Researcher: The target is the N-terminal domain-containing protein of transcription regulator TrmB, from Thermoplasmata: MFTWIFGENPFVKVLDFMTDHLDYDYSVSDIAEYSEVSRPSVYRVLPALLEKGIIAKTREVGNSTMYKLDTGNSVVRQMLKFDFELSRLIAESEKVPQATVQKTSAKKNARPQTRHSGVATFS

The starting minibinder is: DDIIVIIVILFARRAMRVLRRLALSHNYRRRRARHRREHHRRHEDEDEESERLISLLARIVERIQEQIRILIEIIA

Computed backbone of the complex, before any changes:
Amino acid sequence: MFTWIFGENPFVKVLDFMTDHLDYDYSVSDIAEYSEVSRPSVYRVLPALLEKGIIAKTREVGNSTMYKLDTGNSVVRQMLKFDFELSRLIAESEKVPQATVQKTSAKKNARPQTRHSGVATFS
Amino acid sequence: DDIIVIIVILFARRAMRVLRRLALSHNYRRRRARHRREHHRRHEDEDEESERLISLLARIVERIQEQIRILIEIIA
């Protein structure tokens, strides 16, 4: 009941986005756009997440710093374990094969046109 | 400390998203069965599926409570 009332917490929105997109890193502008959070709010959120080790800087691409969930962090591992356990409970409860649902966890458009990771591209 | 609250809210948000998807899928199958001759076979399949969904909800709530407890131990 309380959780659906808070609605607009920028910390939750940013983490929700990043948990859905583990395989990529993102700039502040990317995070703001896809989390639907203002850039000033992202700038306020990121330092706390960095301090707790929940996200980490990955690269500098041009003038942009890129960020990603730090999967080595104990809190992050519990977040991912929770999602995995949810998926397992759903699979146990349903008879319909939904294996592709997890593969399409990039249910939002895959890497959008916002930016290119310098890690895996020839750009 | 604030981070614990944020993570708890995140867990609830993600669990509710899943439950909403399951509820929509259940309602879709029920409506489709009513439009097909399968509805005329029996209502007990629908009752069994509803019981599974309720049991799944209870298990998800238990998992959330357990994960909150673990998270508090890790951070504290």

Where do they meet?

Modeller: The binder's two helices cover a mostly helical site. It includes the target's hydrophobic Val12, Leu15, Val75, Met79, Phe82 and Leu86, and its acidic Asp16, Asp20 and Asp83. All structures and outcomes here come from prediction, with no binding measured. Each round mutates the binder's parent sequence, the best design so far.

Researcher: The first round changes isoleucine 9 to leucine, arginine 17 to lysine, valine 18 to alanine and arginine 52 to leucine. In order, these contact target Phe6 and Val12, Asp16 and Asp20, Leu86 and Ile90, and, faintly, Ser93. Would this mature affinity?

Modeller: Yes, predicted affinity improves, and this becomes the parent sequence. Leu9 keeps only Val12, Lys17 retains both salt bridges, and Ala18 retains both partners. The contacts don't explain the gain.

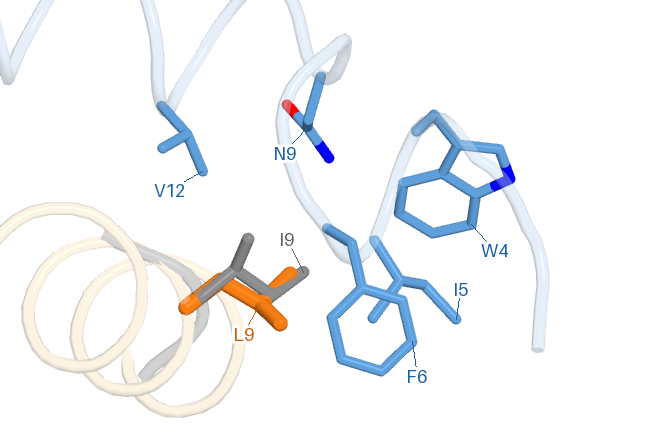
Isoleucine 9 to leucine near target Phe6 and Val12, with the old side chain gray, the new one orange and target residues blue. In every panel, a dashed line is a polar contact in that particular model; the description keeps to bonds found in a majority of the models.

Researcher: Do glutamine 67 to alanine and isoleucine 70 to asparagine weaken binding? Those positions rest against target Phe82 and Gln78, respectively.

Modeller: No, predicted binding is far stronger, and both carry forward. Asn70 hydrogen-bonds to Gln78, Ala67 only grazes it, and binder Arg63 reaches target Glu85. Pairing two amides may help, though neither mutation is isolated.

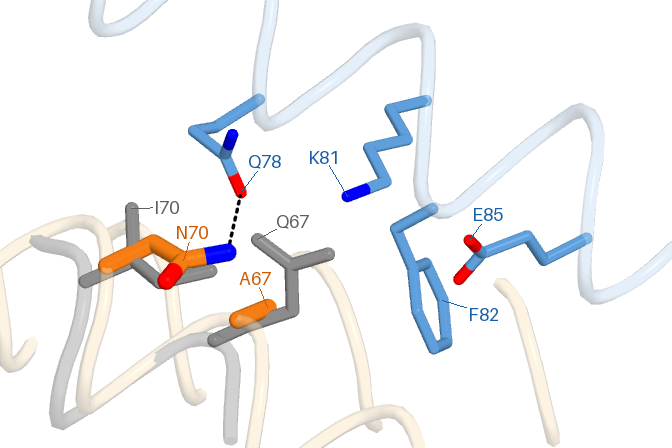
Isoleucine 70 to asparagine and glutamine 67 to alanine, near target Gln78 and Phe82.

Researcher: Should I prioritize leucine 10 to tyrosine, arginine 13 to histidine, leucine 22 to asparagine and arginine 59 to valine? Leu10 contacts target Leu15, Asp16 and Met79, and Leu22 meets Ile90 and Glu94. The arginines form salt bridges with Asp16 and Glu92.

Modeller: No, predicted binding falls sharply. Tyr10 hydrogen-bonds to target Thr19, but both salt bridges vanish and Asn22 loses Glu94. The lost charge pairing probably contributes.

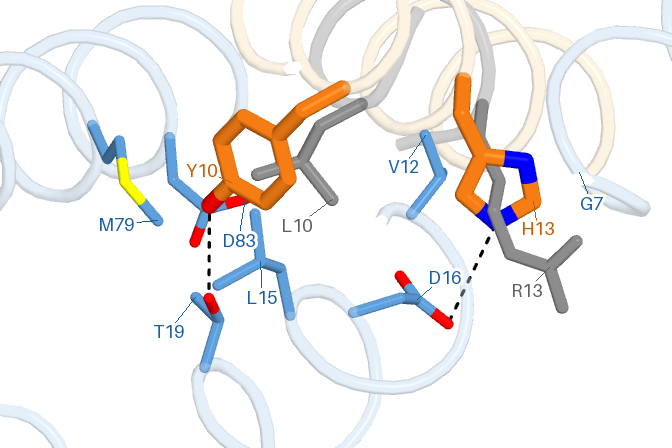
Leucine 10 to tyrosine and arginine 13 to histidine, near target Asp16 and Thr19.

Researcher: Will the target be held less tightly after leucine 10 to phenylalanine, phenylalanine 11 to leucine and isoleucine 64 to leucine? Binder Leu10 and Phe11 share target Met79, while Phe11 and Ile64 share Phe82.

Modeller: No, about equally tightly in the prediction, so the parent sequence stays. Phe10 adds Thr19, Leu11 loses Met79, and Leu64 keeps Phe82. These hydrophobic swaps seem to preserve enough packing.

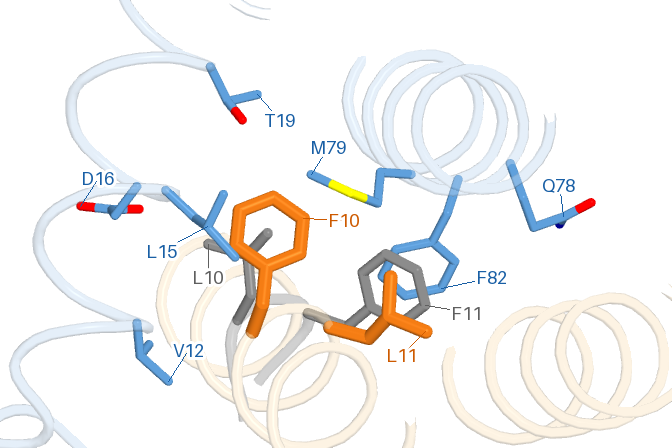
Leucine 10 to phenylalanine and phenylalanine 11 to leucine, near target Met79 and Phe82.

Researcher: Rate leucine 10 to phenylalanine with histidine 26 to isoleucine and arginine 63 to alanine. Leu10 sits by target Leu15, His26 has no stable partner, and Arg63 contacts Phe82 and Glu85.

Modeller: It hurts predicted binding. Phe10 again adds Thr19, Ile26 stays unengaged, and Ala63 loses Glu85. Since Phe10 was tolerated before, I suspect the lost arginine.

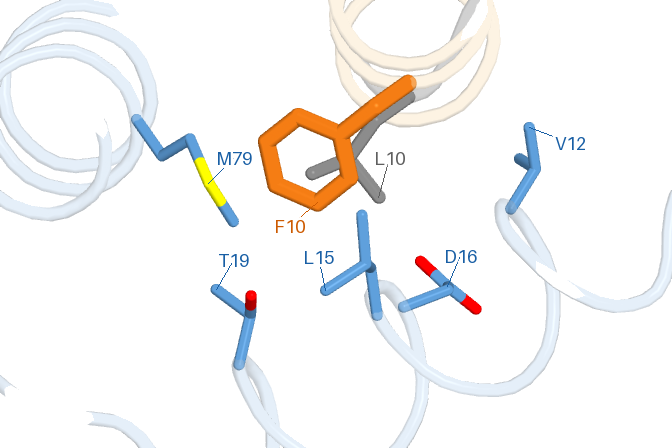
Leucine 10 to phenylalanine, near target Leu15, Thr19 and Met79.

Researcher: Would you expect isoleucine 7 to histidine, leucine 9 to histidine and phenylalanine 11 to valine to help engagement? They currently cover target Val75, Met79, Phe6, Val12 and Phe82.

Modeller: No, they should hinder it badly, and the model cannot place the binder reliably. A polar ring at 7 and a shorter side chain at 11 may undermine the packing around Met79.

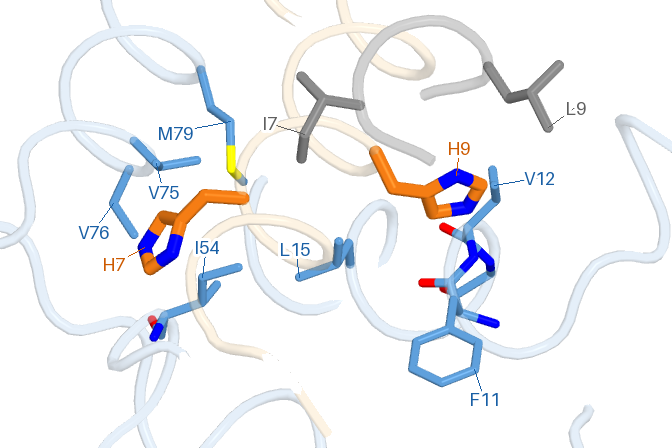
Leucine 9 and isoleucine 7 to histidine, overlaid on the parent's pose near target Val12, Val75 and Met79.

Researcher: Would isoleucine 7 to valine, alanine 18 to isoleucine, leucine 22 to tyrosine and isoleucine 60 to alanine mature affinity? Ile7 meets target Val75 and Met79, and the others line Leu86, Ile90 and Glu94.

Modeller: No, predicted affinity erodes severely. Ile18 and Tyr22 keep their partners, but Val7 loses Val75, Ala60 hardly reaches Leu86, and binder Asn70 loses its hydrogen bond. The smaller side chains may leave gaps.

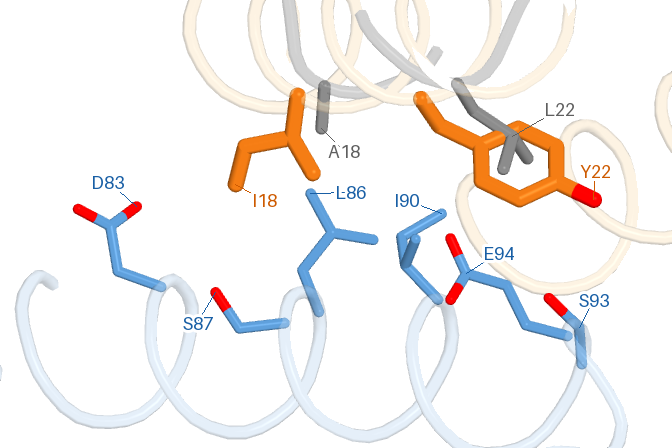
Leucine 22 to tyrosine and alanine 18 to isoleucine, near target Leu86, Ile90 and Glu94.

Researcher: Do phenylalanine 11 to glycine, arginine 63 to tryptophan and isoleucine 74 to methionine weaken binding? The first two flank target Phe82, and Ile74 contacts Ser74 and Gln78.

Modeller: Yes, predicted binding is far weaker, with no dependable placement. Glycine removes a large hydrophobic side chain and destabilizes helices, which is one plausible cause.

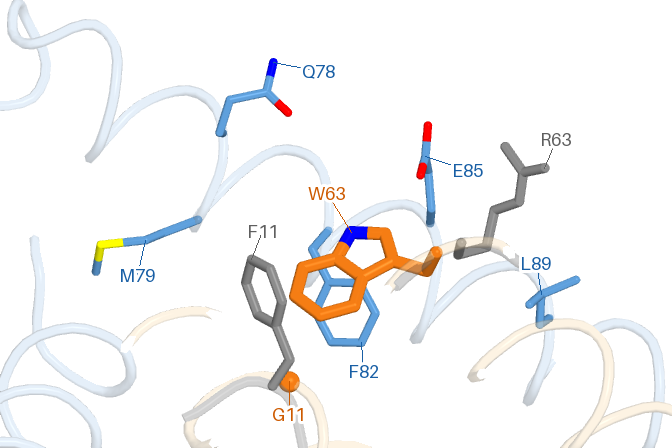
Arginine 63 to tryptophan and phenylalanine 11 to glycine, overlaid on the parent's pose near target Met79, Phe82 and Glu85.

Researcher: Should I prioritize leucine 9 to isoleucine, phenylalanine 11 to tyrosine, arginine 59 to histidine and isoleucine 74 to methionine? Their present target partners include Val12, Met79, Glu92 and Gln78, respectively.

Modeller: No, predicted binding drops steeply. Met74 adds target Val75 and Tyr11 keeps its partners, but His59 loses the Glu92 salt bridge. That loss, or a hydroxyl in hydrophobic surroundings, could be responsible.

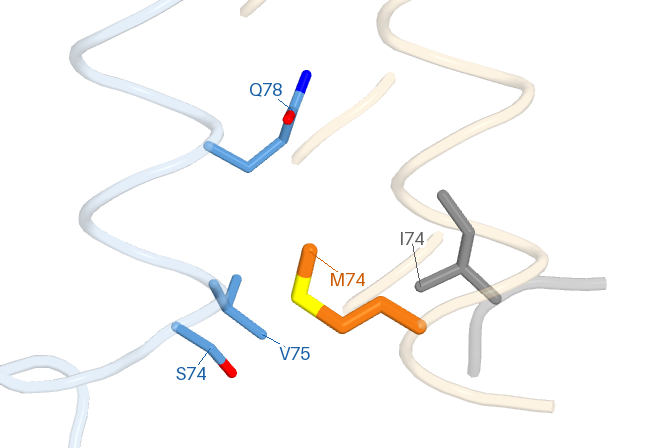
Isoleucine 74 to methionine, near target Ser74, Val75 and Gln78.

Researcher: Will leucine 9 to glutamate and leucine 10 to phenylalanine loosen the hold? Leu9 contacts target Phe6 and Val12, and Leu10 contacts Leu15, Asp16 and Met79.

Modeller: No, predicted binding is about the same, and neither is kept. Glu9 hydrogen-bonds to target Asn9 while still touching Val12, and Phe10 adds Thr19. Position 9 apparently accepts a charge beside the target's loop.

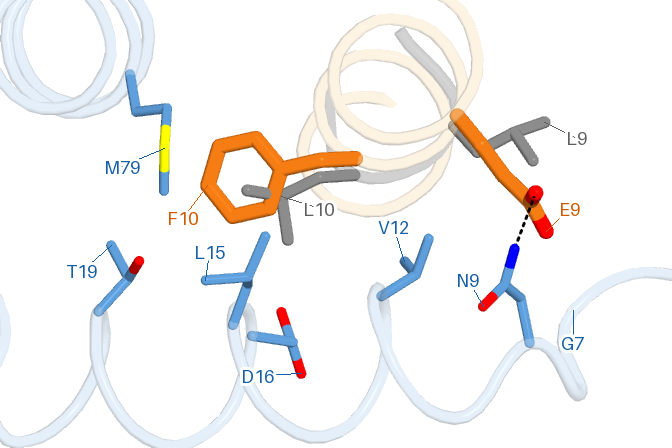
Leucine 10 to phenylalanine and leucine 9 to glutamate, near target Asn9, Val12 and Thr19.

Researcher: Rate leucine 9 to isoleucine, leucine 10 to valine and leucine 19 to glutamine. The first two span target Phe6, Val12, Leu15, Asp16 and Met79, while Leu19 brushes Ile90.

Modeller: They hurt predicted binding greatly. Ile9 loses Phe6, Gln19 has no stable partner, and Val10 gains Val12 but loses Asp16 and Met79. Valine may be too short here.

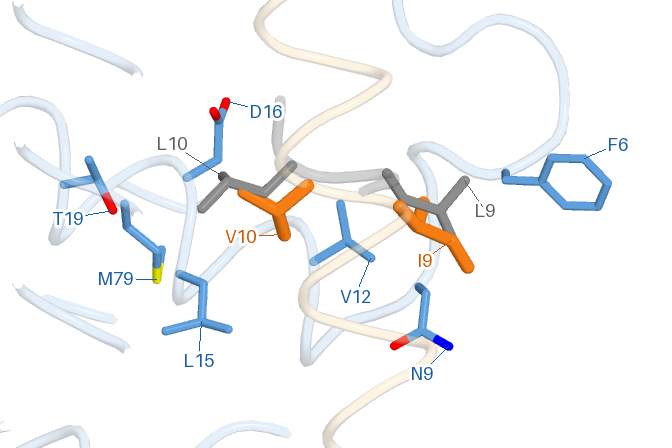
Leucine 10 to valine and leucine 9 to isoleucine, near target Val12, Leu15 and Met79.

Researcher: Would isoleucine 3 to glycine, lysine 17 to glycine, alanine 18 to glutamine and isoleucine 64 to asparagine help engagement? Lys17 pairs with target Asp16 and Asp20, and the others contact Lys52, Ile54, Leu86, Ile90 and Phe82.

Modeller: No, they should hinder it greatly, and the binder's position becomes uncertain. Lost charge, helix-weakening glycines and polar groups facing hydrophobic residues could all contribute.

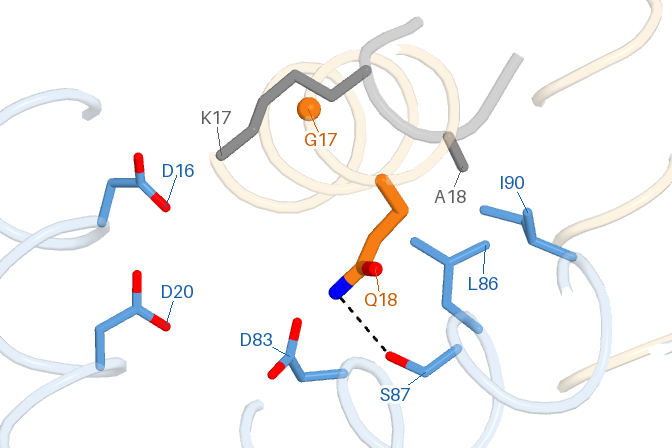
Alanine 18 to glutamine and lysine 17 to glycine, near target Asp16, Asp20, Leu86 and Ile90.

Researcher: Would leucine 9 to tryptophan and isoleucine 74 to glutamine mature affinity? Leu9 meets target Phe6 and Val12, and Ile74 meets Ser74 and Gln78.

Modeller: No, predicted affinity erodes sharply. Trp9 loses Val12, and although Gln74 keeps its partners, binder Asn70 loses its hydrogen bond. Either mutation might disturb the fit.

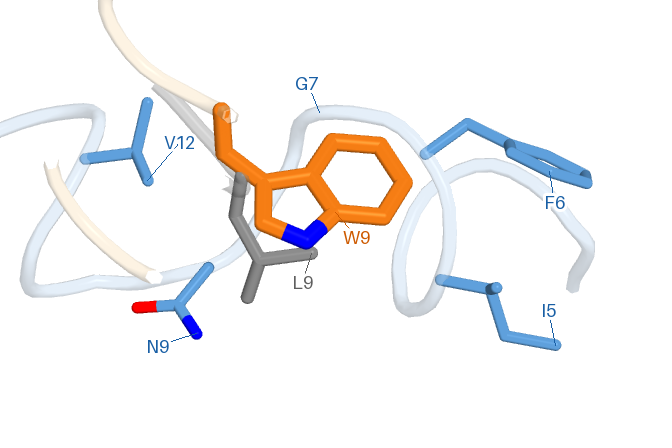
Leucine 9 to tryptophan, near target Phe6 and Val12.

Researcher: Do phenylalanine 11 to tyrosine, isoleucine 64 to phenylalanine and asparagine 70 to histidine weaken binding? The first two contact target Phe82, and Asn70 hydrogen-bonds to Gln78.

Modeller: Yes, substantially, in the prediction. Both aromatics still meet Phe82, but His70 lacks the hydrogen bond. That loss, or crowding around Phe82, may explain it.

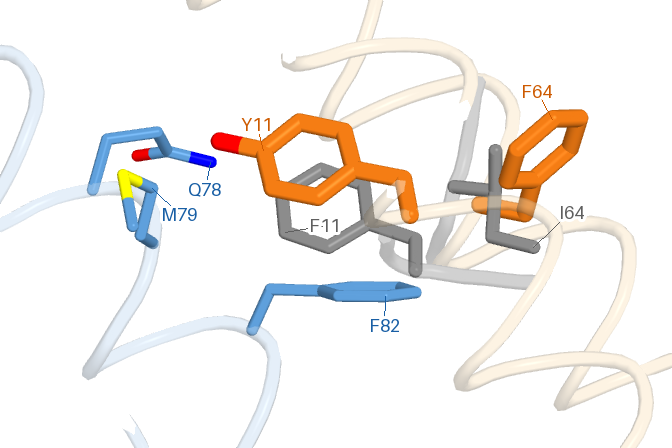
Phenylalanine 11 to tyrosine and isoleucine 64 to phenylalanine, near target Met79 and Phe82.

Researcher: Should I prioritize leucine 9 to glutamate, leucine 71 to isoleucine and isoleucine 75 to leucine? Leu9 contacts target Phe6 and Val12, and the other two share target Val75.

Modeller: Yes, predicted binding rises, making this the parent sequence. Glu9 hydrogen-bonds to the backbone of target Gly7, both swapped hydrophobic residues keep their partners, and binder Arg63 gains a salt bridge to Glu85. Glu9 brought no gain alongside Phe10, so repacking around Val75 may contribute.

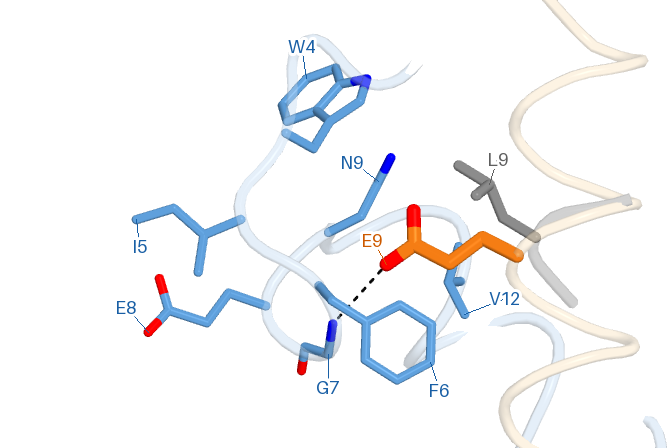
Leucine 9 to glutamate, near target Gly7 and Val12.

Researcher: Will binding loosen with isoleucine 3 to tryptophan, glutamate 9 to leucine, leucine 10 to isoleucine and leucine 22 to asparagine? Their target partners include Lys52, Gly7, Leu15 and Glu94, respectively.

Modeller: Yes, it is predicted to be less tight. Trp3 reaches further across the target and Ile10 keeps its partners, but the Gly7 hydrogen bond goes and Asn22 loses Glu94. Those losses may outweigh the added surface.

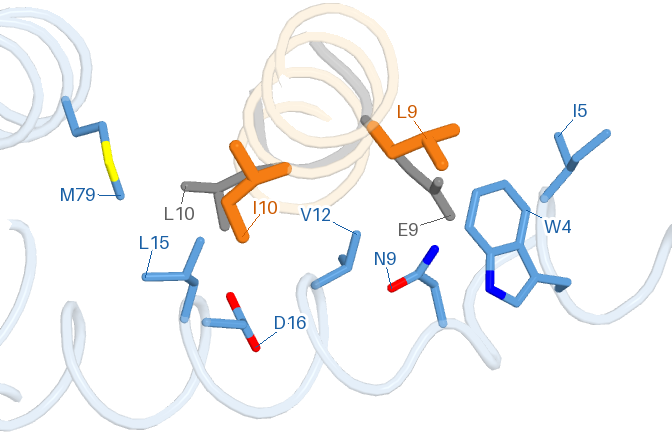
Leucine 10 to isoleucine and glutamate 9 to leucine, near target Val12, Leu15 and Asp16.

Researcher: Rate serine 25 to asparagine, arginine 29 to glutamine and leucine 52 to lysine. Ser25 skims target Glu94, Arg29 hydrogen-bonds to its backbone, and Leu52 has no lasting contact.

Modeller: Neutral in the prediction, so the parent sequence stands. Asn25 and Gln29 only graze Glu94, and Lys52 stays unengaged. This rim seems to matter little.

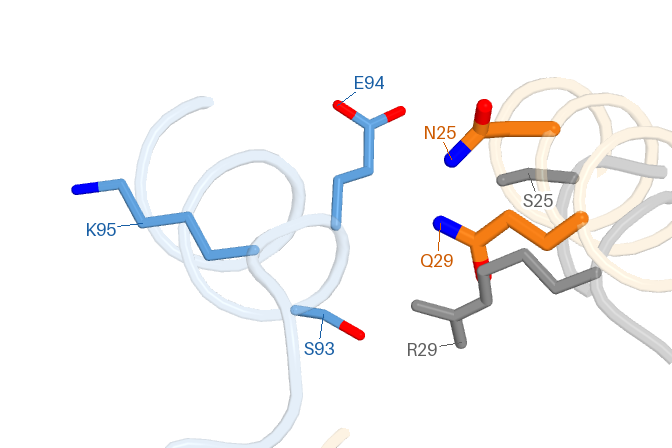
Arginine 29 to glutamine and serine 25 to asparagine, near target Glu94.

Researcher: Would isoleucine 60 to phenylalanine and isoleucine 74 to asparagine help engagement? Ile60 contacts target Leu86, and Ile74 contacts Ser74 and Val75.

Modeller: No, they should hinder it markedly. Phe60 adds Leu89 and Ile90, but binder Asn74 and Leu75 both lose target Val75. Weaker hydrophobic cover there is a possible cause, as is the bulk of Phe60.

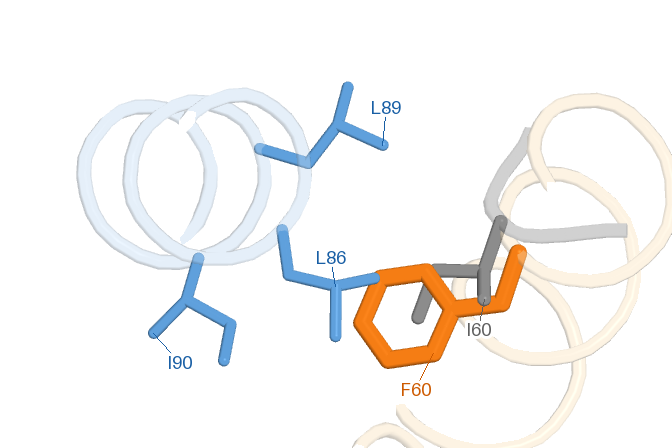
Isoleucine 60 to phenylalanine, near target Leu86, Leu89 and Ile90.

Researcher: Which design is best overall?

Modeller: The one from round fifteen, predicted to bind far better than the start, with a confidently modelled interface: DDIIVIIVELFARRAMKALRRLALSHNYRRRRARHRREHHRRHEDEDEESELLISLLARIVERIQEAIRNIIEILA

It carries Glu9, Lys17, Ala18, Leu52, Ala67, Asn70, Ile71 and Leu75.

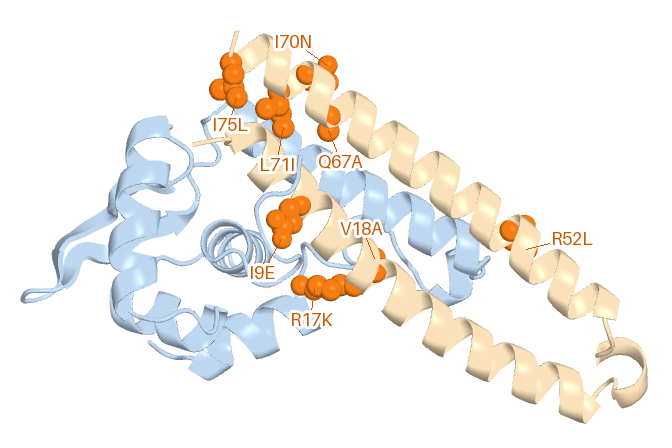
The final complex, with the target pale blue, the binder pale orange and side chains differing from the start as orange spheres.

Researcher: What does this target want from a binder?

Modeller: The predictions favor well-sized hydrophobic side chains along both helices. That means leucine or phenylalanine at binder positions 10 and 11, Ala18 and Ile60 against target Leu86, Leu22 against Ile90, isoleucine or leucine at 64 against Phe82, and Ile71, Ile74 and Leu75 around target Val75.

They also favor positive charges at binder positions 13, 14 and 17 facing the target's aspartates, and at 59 and 63 facing Glu92 and Glu85. Binder Asn70 and Glu9 supply hydrogen bonds to target Gln78 and Gly7.

Because mutations came in groups, individual blame is uncertain. Still, the predictions argue against removing those charges, putting glycine in the helices, placing tyrosine or a small residue at 11, or replacing Ile60 or Ile74. Extra contacts from a bigger side chain are no guarantee of better predicted binding.